# A nanobody against an Alcanivoracaceae acyltransferase

The surface this nanobody covers on its target, an acyltransferase from Alcanivoracaceae, is made of short stretches of strand and neighboring loops, with acidic and basic side chains close together. All structures and binding outcomes here come from computation, not from experiment.

Target sequence, possibly one domain of the enzyme: MTPFETYIIRFQRLLSRYRVVKLKVMGATIGSDVQIFRRPIVYHADNLSIGDKVSLNDNFWCNARGGVCIGDDTIIGPNVIIHSANHRYSEPGRLIREQGHTLREVDVGRNVWIGANVTILPGVHISDKVVIAAGAVVNKKIREPGIYAGVPAKKIKDL

Starting nanobody: QVQLVESGGGLVQAGGSLRLSCAASRSMSSFRLVGWYRQAPGKQRELVADISSRGEADYADSVKGRFTIARDNAKNTAYLQMNSLKPEDTAVYYCNAGYGAYLYTSLWGQGTQVTVSS

Residues are numbered sequentially along each chain, without an antibody numbering scheme. Swaps are always in the binder, and target residues are labelled as such. Each mutant is built on the running best and compared with it, beginning with the starting nanobody.

## 1. Position 50

The first swap is D to G at position 50, in CDR2. D50 lies against target K141 and forms salt bridges with both K141 and R143.

Predicted affinity falls, and the mutant cannot be placed on the target with confidence. Glycine has no side chain to offer the two basic residues, so the lost charge pairing is a likely cause, though a more flexible backbone could contribute.

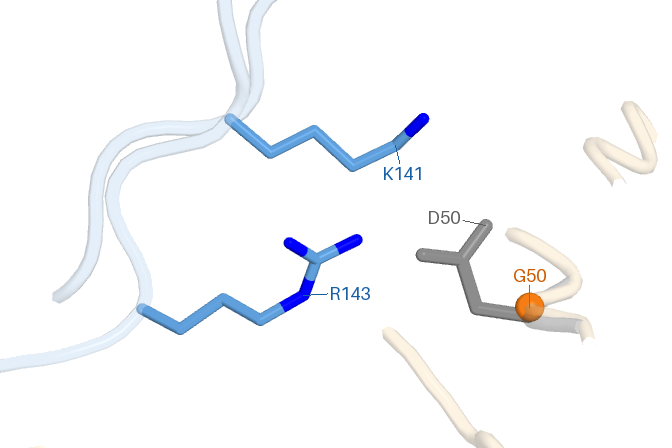
D to G at position 50, overlaid on the earlier pose beside target K141 and R143, with the old side chain in gray, the new in orange and target residues in blue. The close-ups each come from a single predicted structure, whose polar contacts are dashed; the discussion ignores those that don't recur across predictions.

## 2. Positions 56, 101 and 102

This mutant combines E to R at position 56, A to L at position 101 and Y to F at position 102. E56 rests on target R104 and E105 and hydrogen bonds to the E105 backbone, but brings two negative charges close together. In CDR3, A101 grazes target R110 and D128, and Y102 grazes target R110.

Predicted binding is weaker, with no reliable pose. Arginine might relieve repulsion from target E105 only to meet it again at R104, but the three swaps cannot be separated.

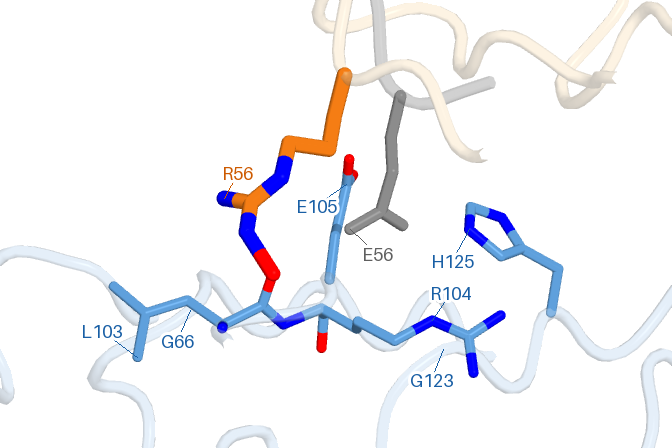
E to R at position 56, near target L103, R104 and E105.

## 3. Positions 32, 33 and 104

The swaps are R to L at position 32, L to P at position 33 and Y to W at position 104. In CDR1, R32 lies along target D107 in a salt bridge, and L33 sits against target H125 and K141. Y104, in CDR3, only brushes target P145.

Predicted affinity drops, and the binding geometry is uncertain. Leucine cannot keep the salt bridge and proline constrains the backbone, so either CDR1 change could be responsible, as could the larger ring at 104.

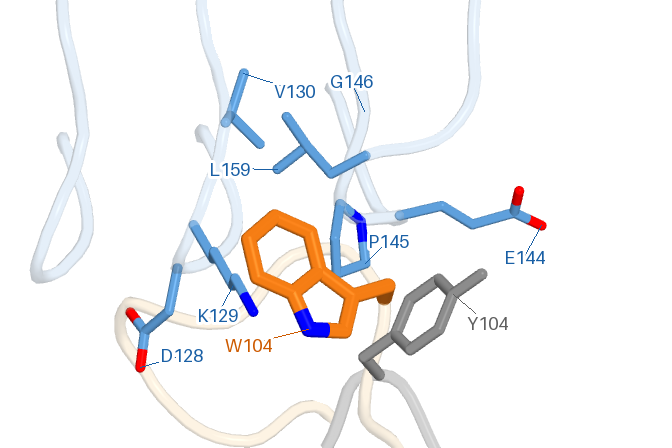
Y to W at position 104, overlaid on the earlier pose near target D128, E144 and P145.

## 4. Positions 52, 101 and 104

Here S to N at position 52 joins A to Y at position 101 and Y to W at position 104. S52, in CDR2, hydrogen bonds to target E105. A101 has slight contact with target R110 and D128, and Y104 with target P145.

The result is weaker predicted binding and no dependable model of the complex. All three side chains grow, so crowding is possible, but there are no contacts to confirm it.

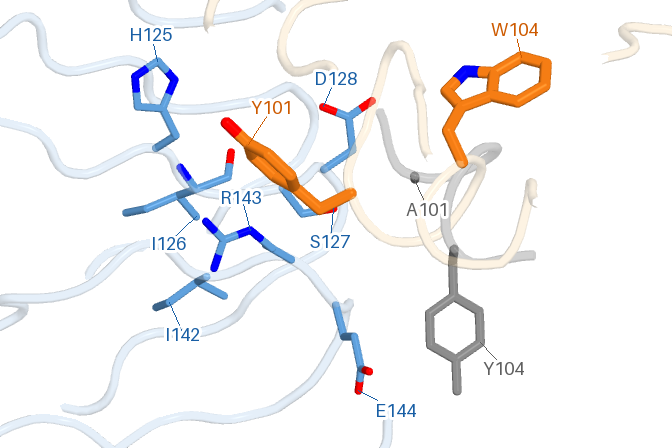
A to Y at position 101 and Y to W at position 104, overlaid on the earlier pose near target H125, D128 and R143.

## 5. Position 56

The single swap is E to N at position 56. The glutamate lies on target R104 and E105, bonding to the E105 backbone with its own charge near that acidic side chain.

Predicted affinity rises, and this mutant becomes the running best. N56 hydrogen bonds to target E105. A shorter, neutral amide probably helps by keeping a polar contact without the repulsion. The gain comes even though binder R54 loses its salt bridge to target E105 and its contact with target G67.

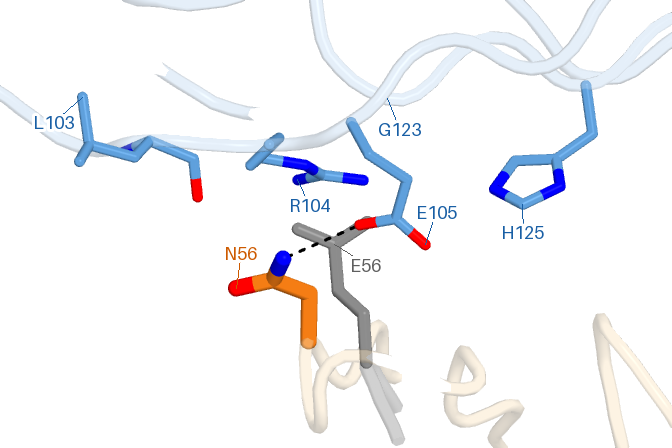
E to N at position 56, beside target L103, R104 and E105.

## 6. Positions 50, 56 and 103

This mutant carries D to T at position 50, N to T at position 56 and L to Q at position 103. D50 pairs with target K141 and R143, N56 bonds to target E105, and binder L103 skims target D128.

Predicted binding is much weaker, and no pose is convincing. Losing the charge at 50 is a plausible cause, given mutant 1, although the other swaps may add to it.

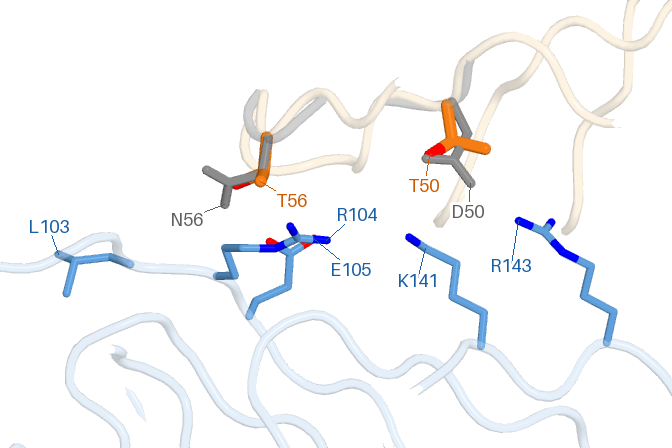
D to T at position 50 and N to T at position 56, overlaid on the earlier pose near target E105, K141 and R143.

## 7. Positions 30, 56 and 104

The changes are S to T at position 30, N to D at position 56 and Y to E at position 104. Neither S30, in CDR1, nor Y104 makes lasting contact with the target in the running best. N56 hydrogen bonds to target E105.

Predicted affinity falls steeply, leaving the placement unresolved. The mutant adds two negative charges, one near target E105, but no contacts are available to explain the loss.

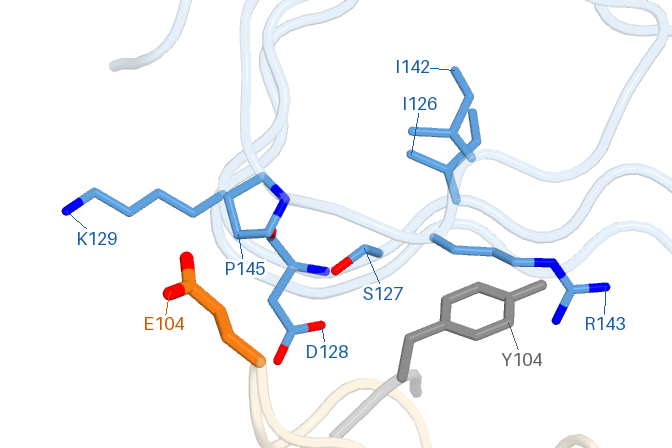
Y to E at position 104, overlaid on the earlier pose near target D128, R143 and P145.

## 8. Positions 53, 58 and 104

S to N at position 53 comes with D to S at position 58 and Y to L at position 104. In CDR2, S53 just reaches target E105, while D58 forms salt bridges to target R104 and K141. Y104 has no consistent partner.

Binding is predicted to be far weaker, without a trustworthy pose. D58 has the most contacts to lose, making it the leading suspect, though it is not changed alone.

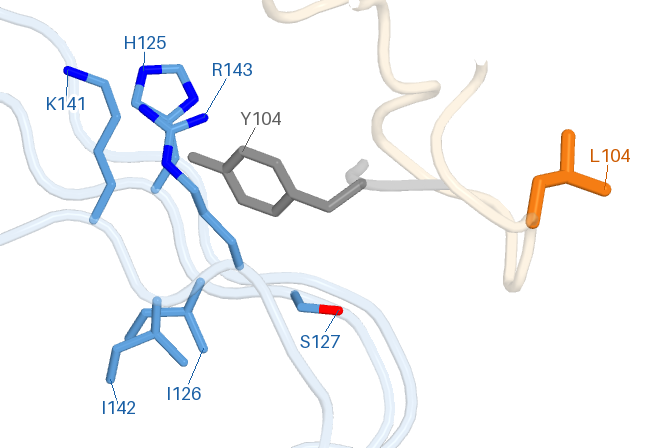
Y to L at position 104, overlaid on the earlier pose near target I126, S127 and R143.

## 9. Positions 33, 50 and 104

The swaps are L to I at position 33, D to T at position 50 and Y to W at position 104. L33 nestles against target H125 and K141, and D50 bridges target K141 and R143. Y104 makes no regular contact.

Predicted affinity falls sharply, and the model settles on no clear complex. The uncharged threonine at 50 is again a likely contributor, and isoleucine's different branching could also disturb the fit at 33.

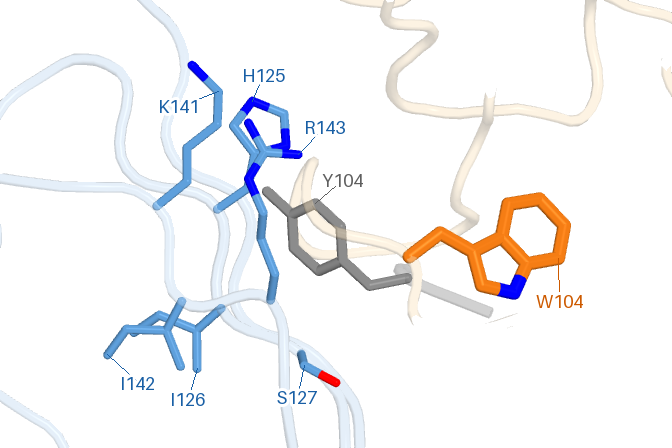
Y to W at position 104, overlaid on the earlier pose near target I126, S127 and R143.

## 10. Positions 56, 102 and 104

This mutant has N to D at position 56, Y to S at position 102 and Y to E at position 104. N56 bonds to target E105, Y102 leans on target R110, and Y104 has no stable contact.

Predicted binding is much stronger, and all three swaps enter the running best. The pose shifts: D56 lies against target R104, S102 brushes target S127 and R143, and E104 rests on target P145. The unchanged A101 now fits against target H125 and I126 and makes a backbone hydrogen bond to target R143.

Mutant 7 shares two of these swaps, but keeps Y102 and changes S30. That suggests removing the ring at 102 helps CDR3 settle into place, though this swap is not tested alone.

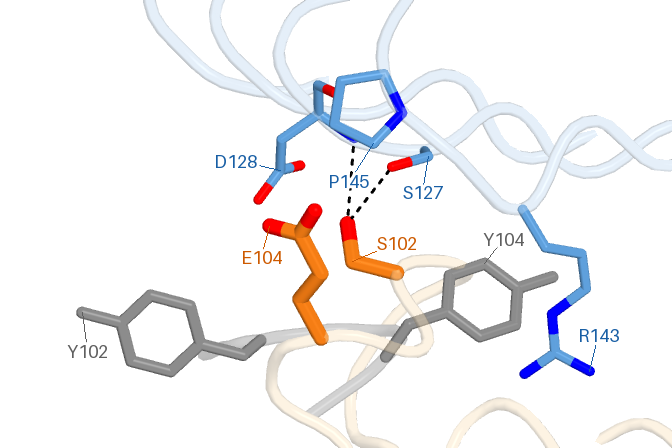
Y to E at position 104 and Y to S at position 102, with the old binder overlaid on the new pose near target S127, D128, R143 and P145.

## 11. Positions 50, 54 and 103

D to Q at position 50 is combined with R to H at position 54 and L to H at position 103. D50 pairs with target K141 and R143, and R54 lies on target E105. Binder L103 now sits against target R143, their backbones joined by a hydrogen bond.

Predicted affinity drops a long way, and the pose is in doubt. Glutamine can hydrogen bond but cannot form salt bridges, which may matter alongside any disruption from the two histidines.

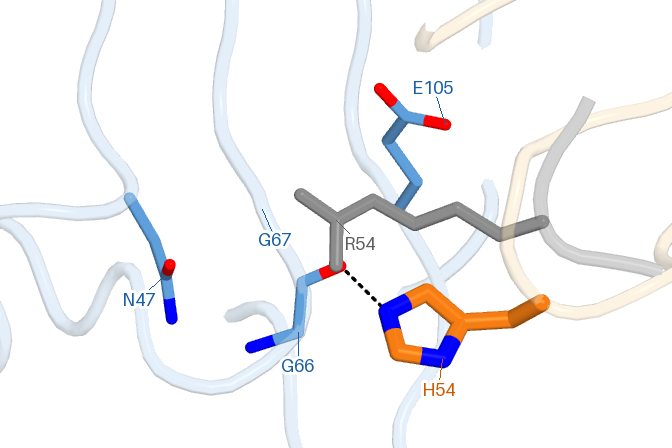
R to H at position 54, near target G66, G67 and E105.

## 12. Positions 32, 103 and 104

The swaps are R to H at position 32, L to E at position 103 and E to Q at position 104. R32 forms salt bridges with target E105 and D107 and lies against D107 and H125. Binder L103 holds target R143 through packing and a backbone bond, and E104 rests on target P145.

Much weaker binding is predicted, with no credible placement. Histidine is shorter than arginine and mostly neutral, so it probably cannot serve both acids. The share due to the CDR3 swaps is unknown.

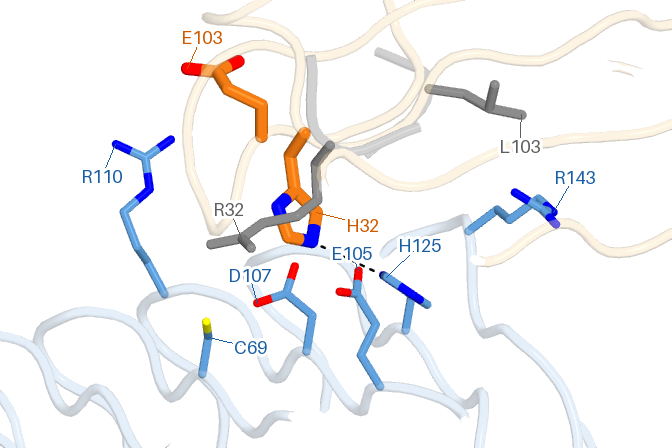
R to H at position 32 and L to E at position 103, near target E105, D107, H125 and R143.

## 13. Position 104

The only swap is E to A at position 104. The glutamate's contact is with target P145.

Predicted affinity falls markedly. The pose shifts, A104 merely grazes target D128, and A101 loses its contacts with target H125, I126 and R143. New hydrogen bonds from binder S53 to target E105, and from binder R54 to the target G66 backbone, do not compensate. In this design, E104 appears to help keep CDR3 seated.

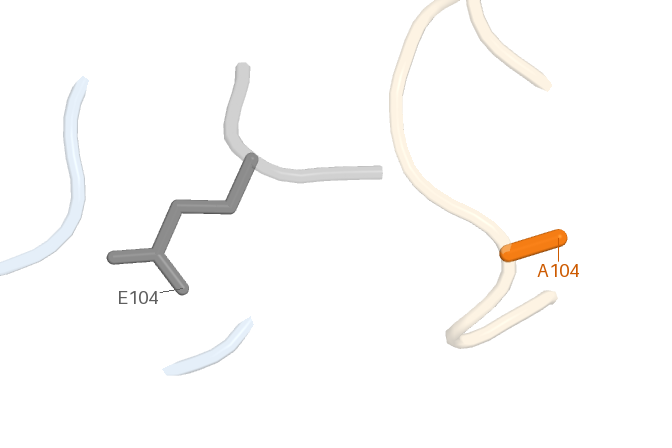
E to A at position 104, with the old binder overlaid on the new pose and no target residue close enough to draw.

## 14. Positions 32, 33 and 101

This mutant makes R to K at position 32, L to Q at position 33 and A to F at position 101. R32 engages target E105, D107 and H125, and L33 covers target H125 and K141. A101 fits against target H125 and I126, with its backbone bonded to target R143.

Predicted binding weakens greatly. K32 keeps only the salt bridge to target D107, and Q33 has no lasting contact. F101 lies on target D107 and H125, giving up I126 and the R143 bond. Binder Y37 also loses its hydrogen bond to target R143, while D58 gains packing against target K141. The ring may be too large for alanine's place, but the CDR1 losses could matter as much.

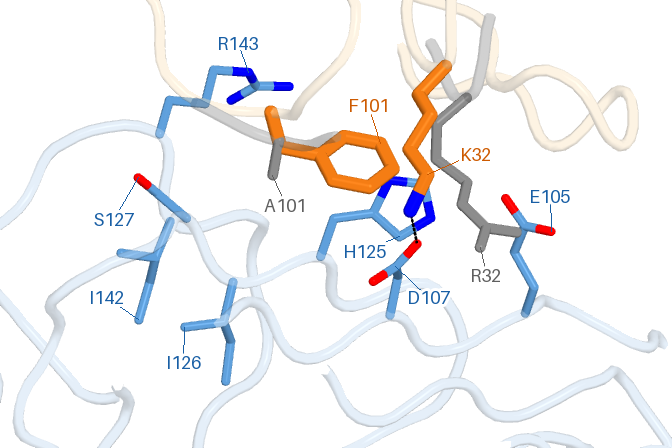
A to F at position 101 and R to K at position 32, near target D107, H125, I126 and R143.

## 15. Position 50

The swap is D to Y at position 50, where the aspartate forms salt bridges with target K141 and R143.

Predicted affinity falls heavily, and no reliable pose emerges. Tiny glycine and bulky tyrosine each lower it as single swaps, which points to the missing negative charge more than to size.

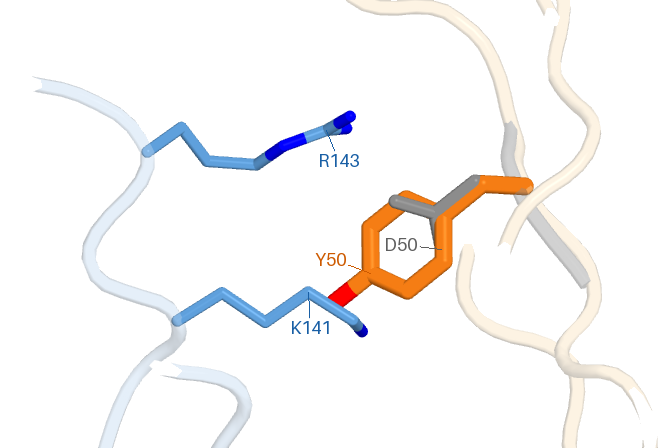
D to Y at position 50, overlaid on the earlier pose beside target K141 and R143.

## 16. Positions 56, 102 and 104

The swaps are D to N at position 56, S to D at position 102 and E to A at position 104. D56 lies against target R104, S102 skims target S127 and R143, and E104 rests on target P145.

Predicted binding is stronger, so this mutant takes over as the running best. N56 stays against target R104 and adds a hydrogen bond to target E105. D102 lightly touches target S127, R143 and P145, while A104 has no consistent contact. Binder R54 gains a bond to the target G66 backbone.

Alanine at 104 is costly alone in mutant 13, yet here A101 stays seated. D102 may take over the role of E104, or N56 may offset the loss; these contacts do not settle which.

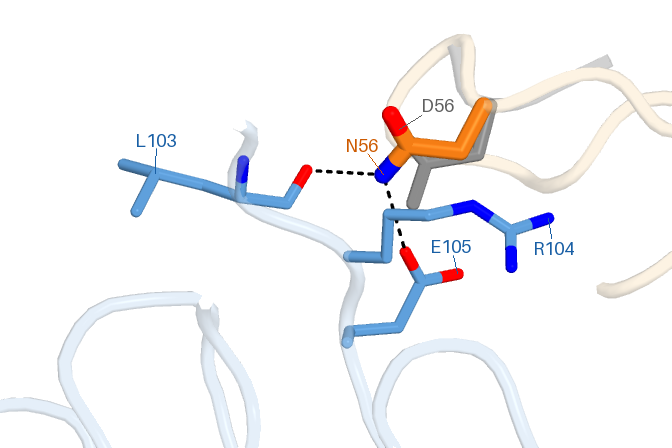
D to N at position 56, beside target L103, R104 and E105.

## What this target wants from a binder

Mutant 16 is the best design overall, with a confidently modelled interface and far stronger predicted binding than the start. Its net changes are E to N at position 56, Y to D at position 102 and Y to A at position 104.

Final sequence: QVQLVESGGGLVQAGGSLRLSCAASRSMSSFRLVGWYRQAPGKQRELVADISSRGNADYADSVKGRFTIARDNAKNTAYLQMNSLKPEDTAVYYCNAGYGADLATSLWGQGTQVTVSS

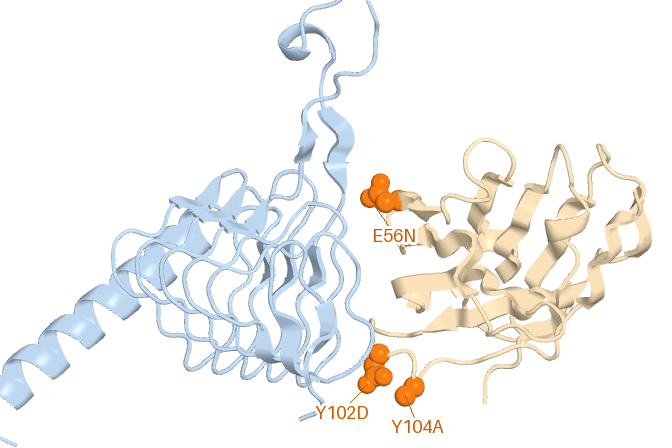
The whole final complex, with the target in pale blue, the binder in pale orange and side chains that differ from the start as orange spheres.

The predictions favor acidic side chains opposite the target's basic ones. Binder D50 pairs with target K141, and D58 with target R104 and K141, while framework Y37 hydrogen bonds to target R143. The evidence is strongest for D50, since every mutant replacing it has weaker predicted binding.

On the acidic side, they favor R32 against target D107, with S52, R54 and N56 around target E105. At 56, asparagine is preferred to glutamate, although aspartate is tolerated in one combination.

They also favor a close fit along target H125, I126 and R143. L33 covers target H125 and K141, while the small A101 and binder L103 add packing and backbone hydrogen bonds to target R143. Support for keeping these residues, like R32 and D58, comes only from combined swaps. The two best designs have a small polar residue at 102 and an acid at either 102 or 104, so those positions are best considered together.

The predictions argue against neutralizing position 50 and against removing the acid at 104 with no compensating change. More tentatively, they discourage weakening the salt bridges at 32 and 58, or adding bulk at 101 and 104.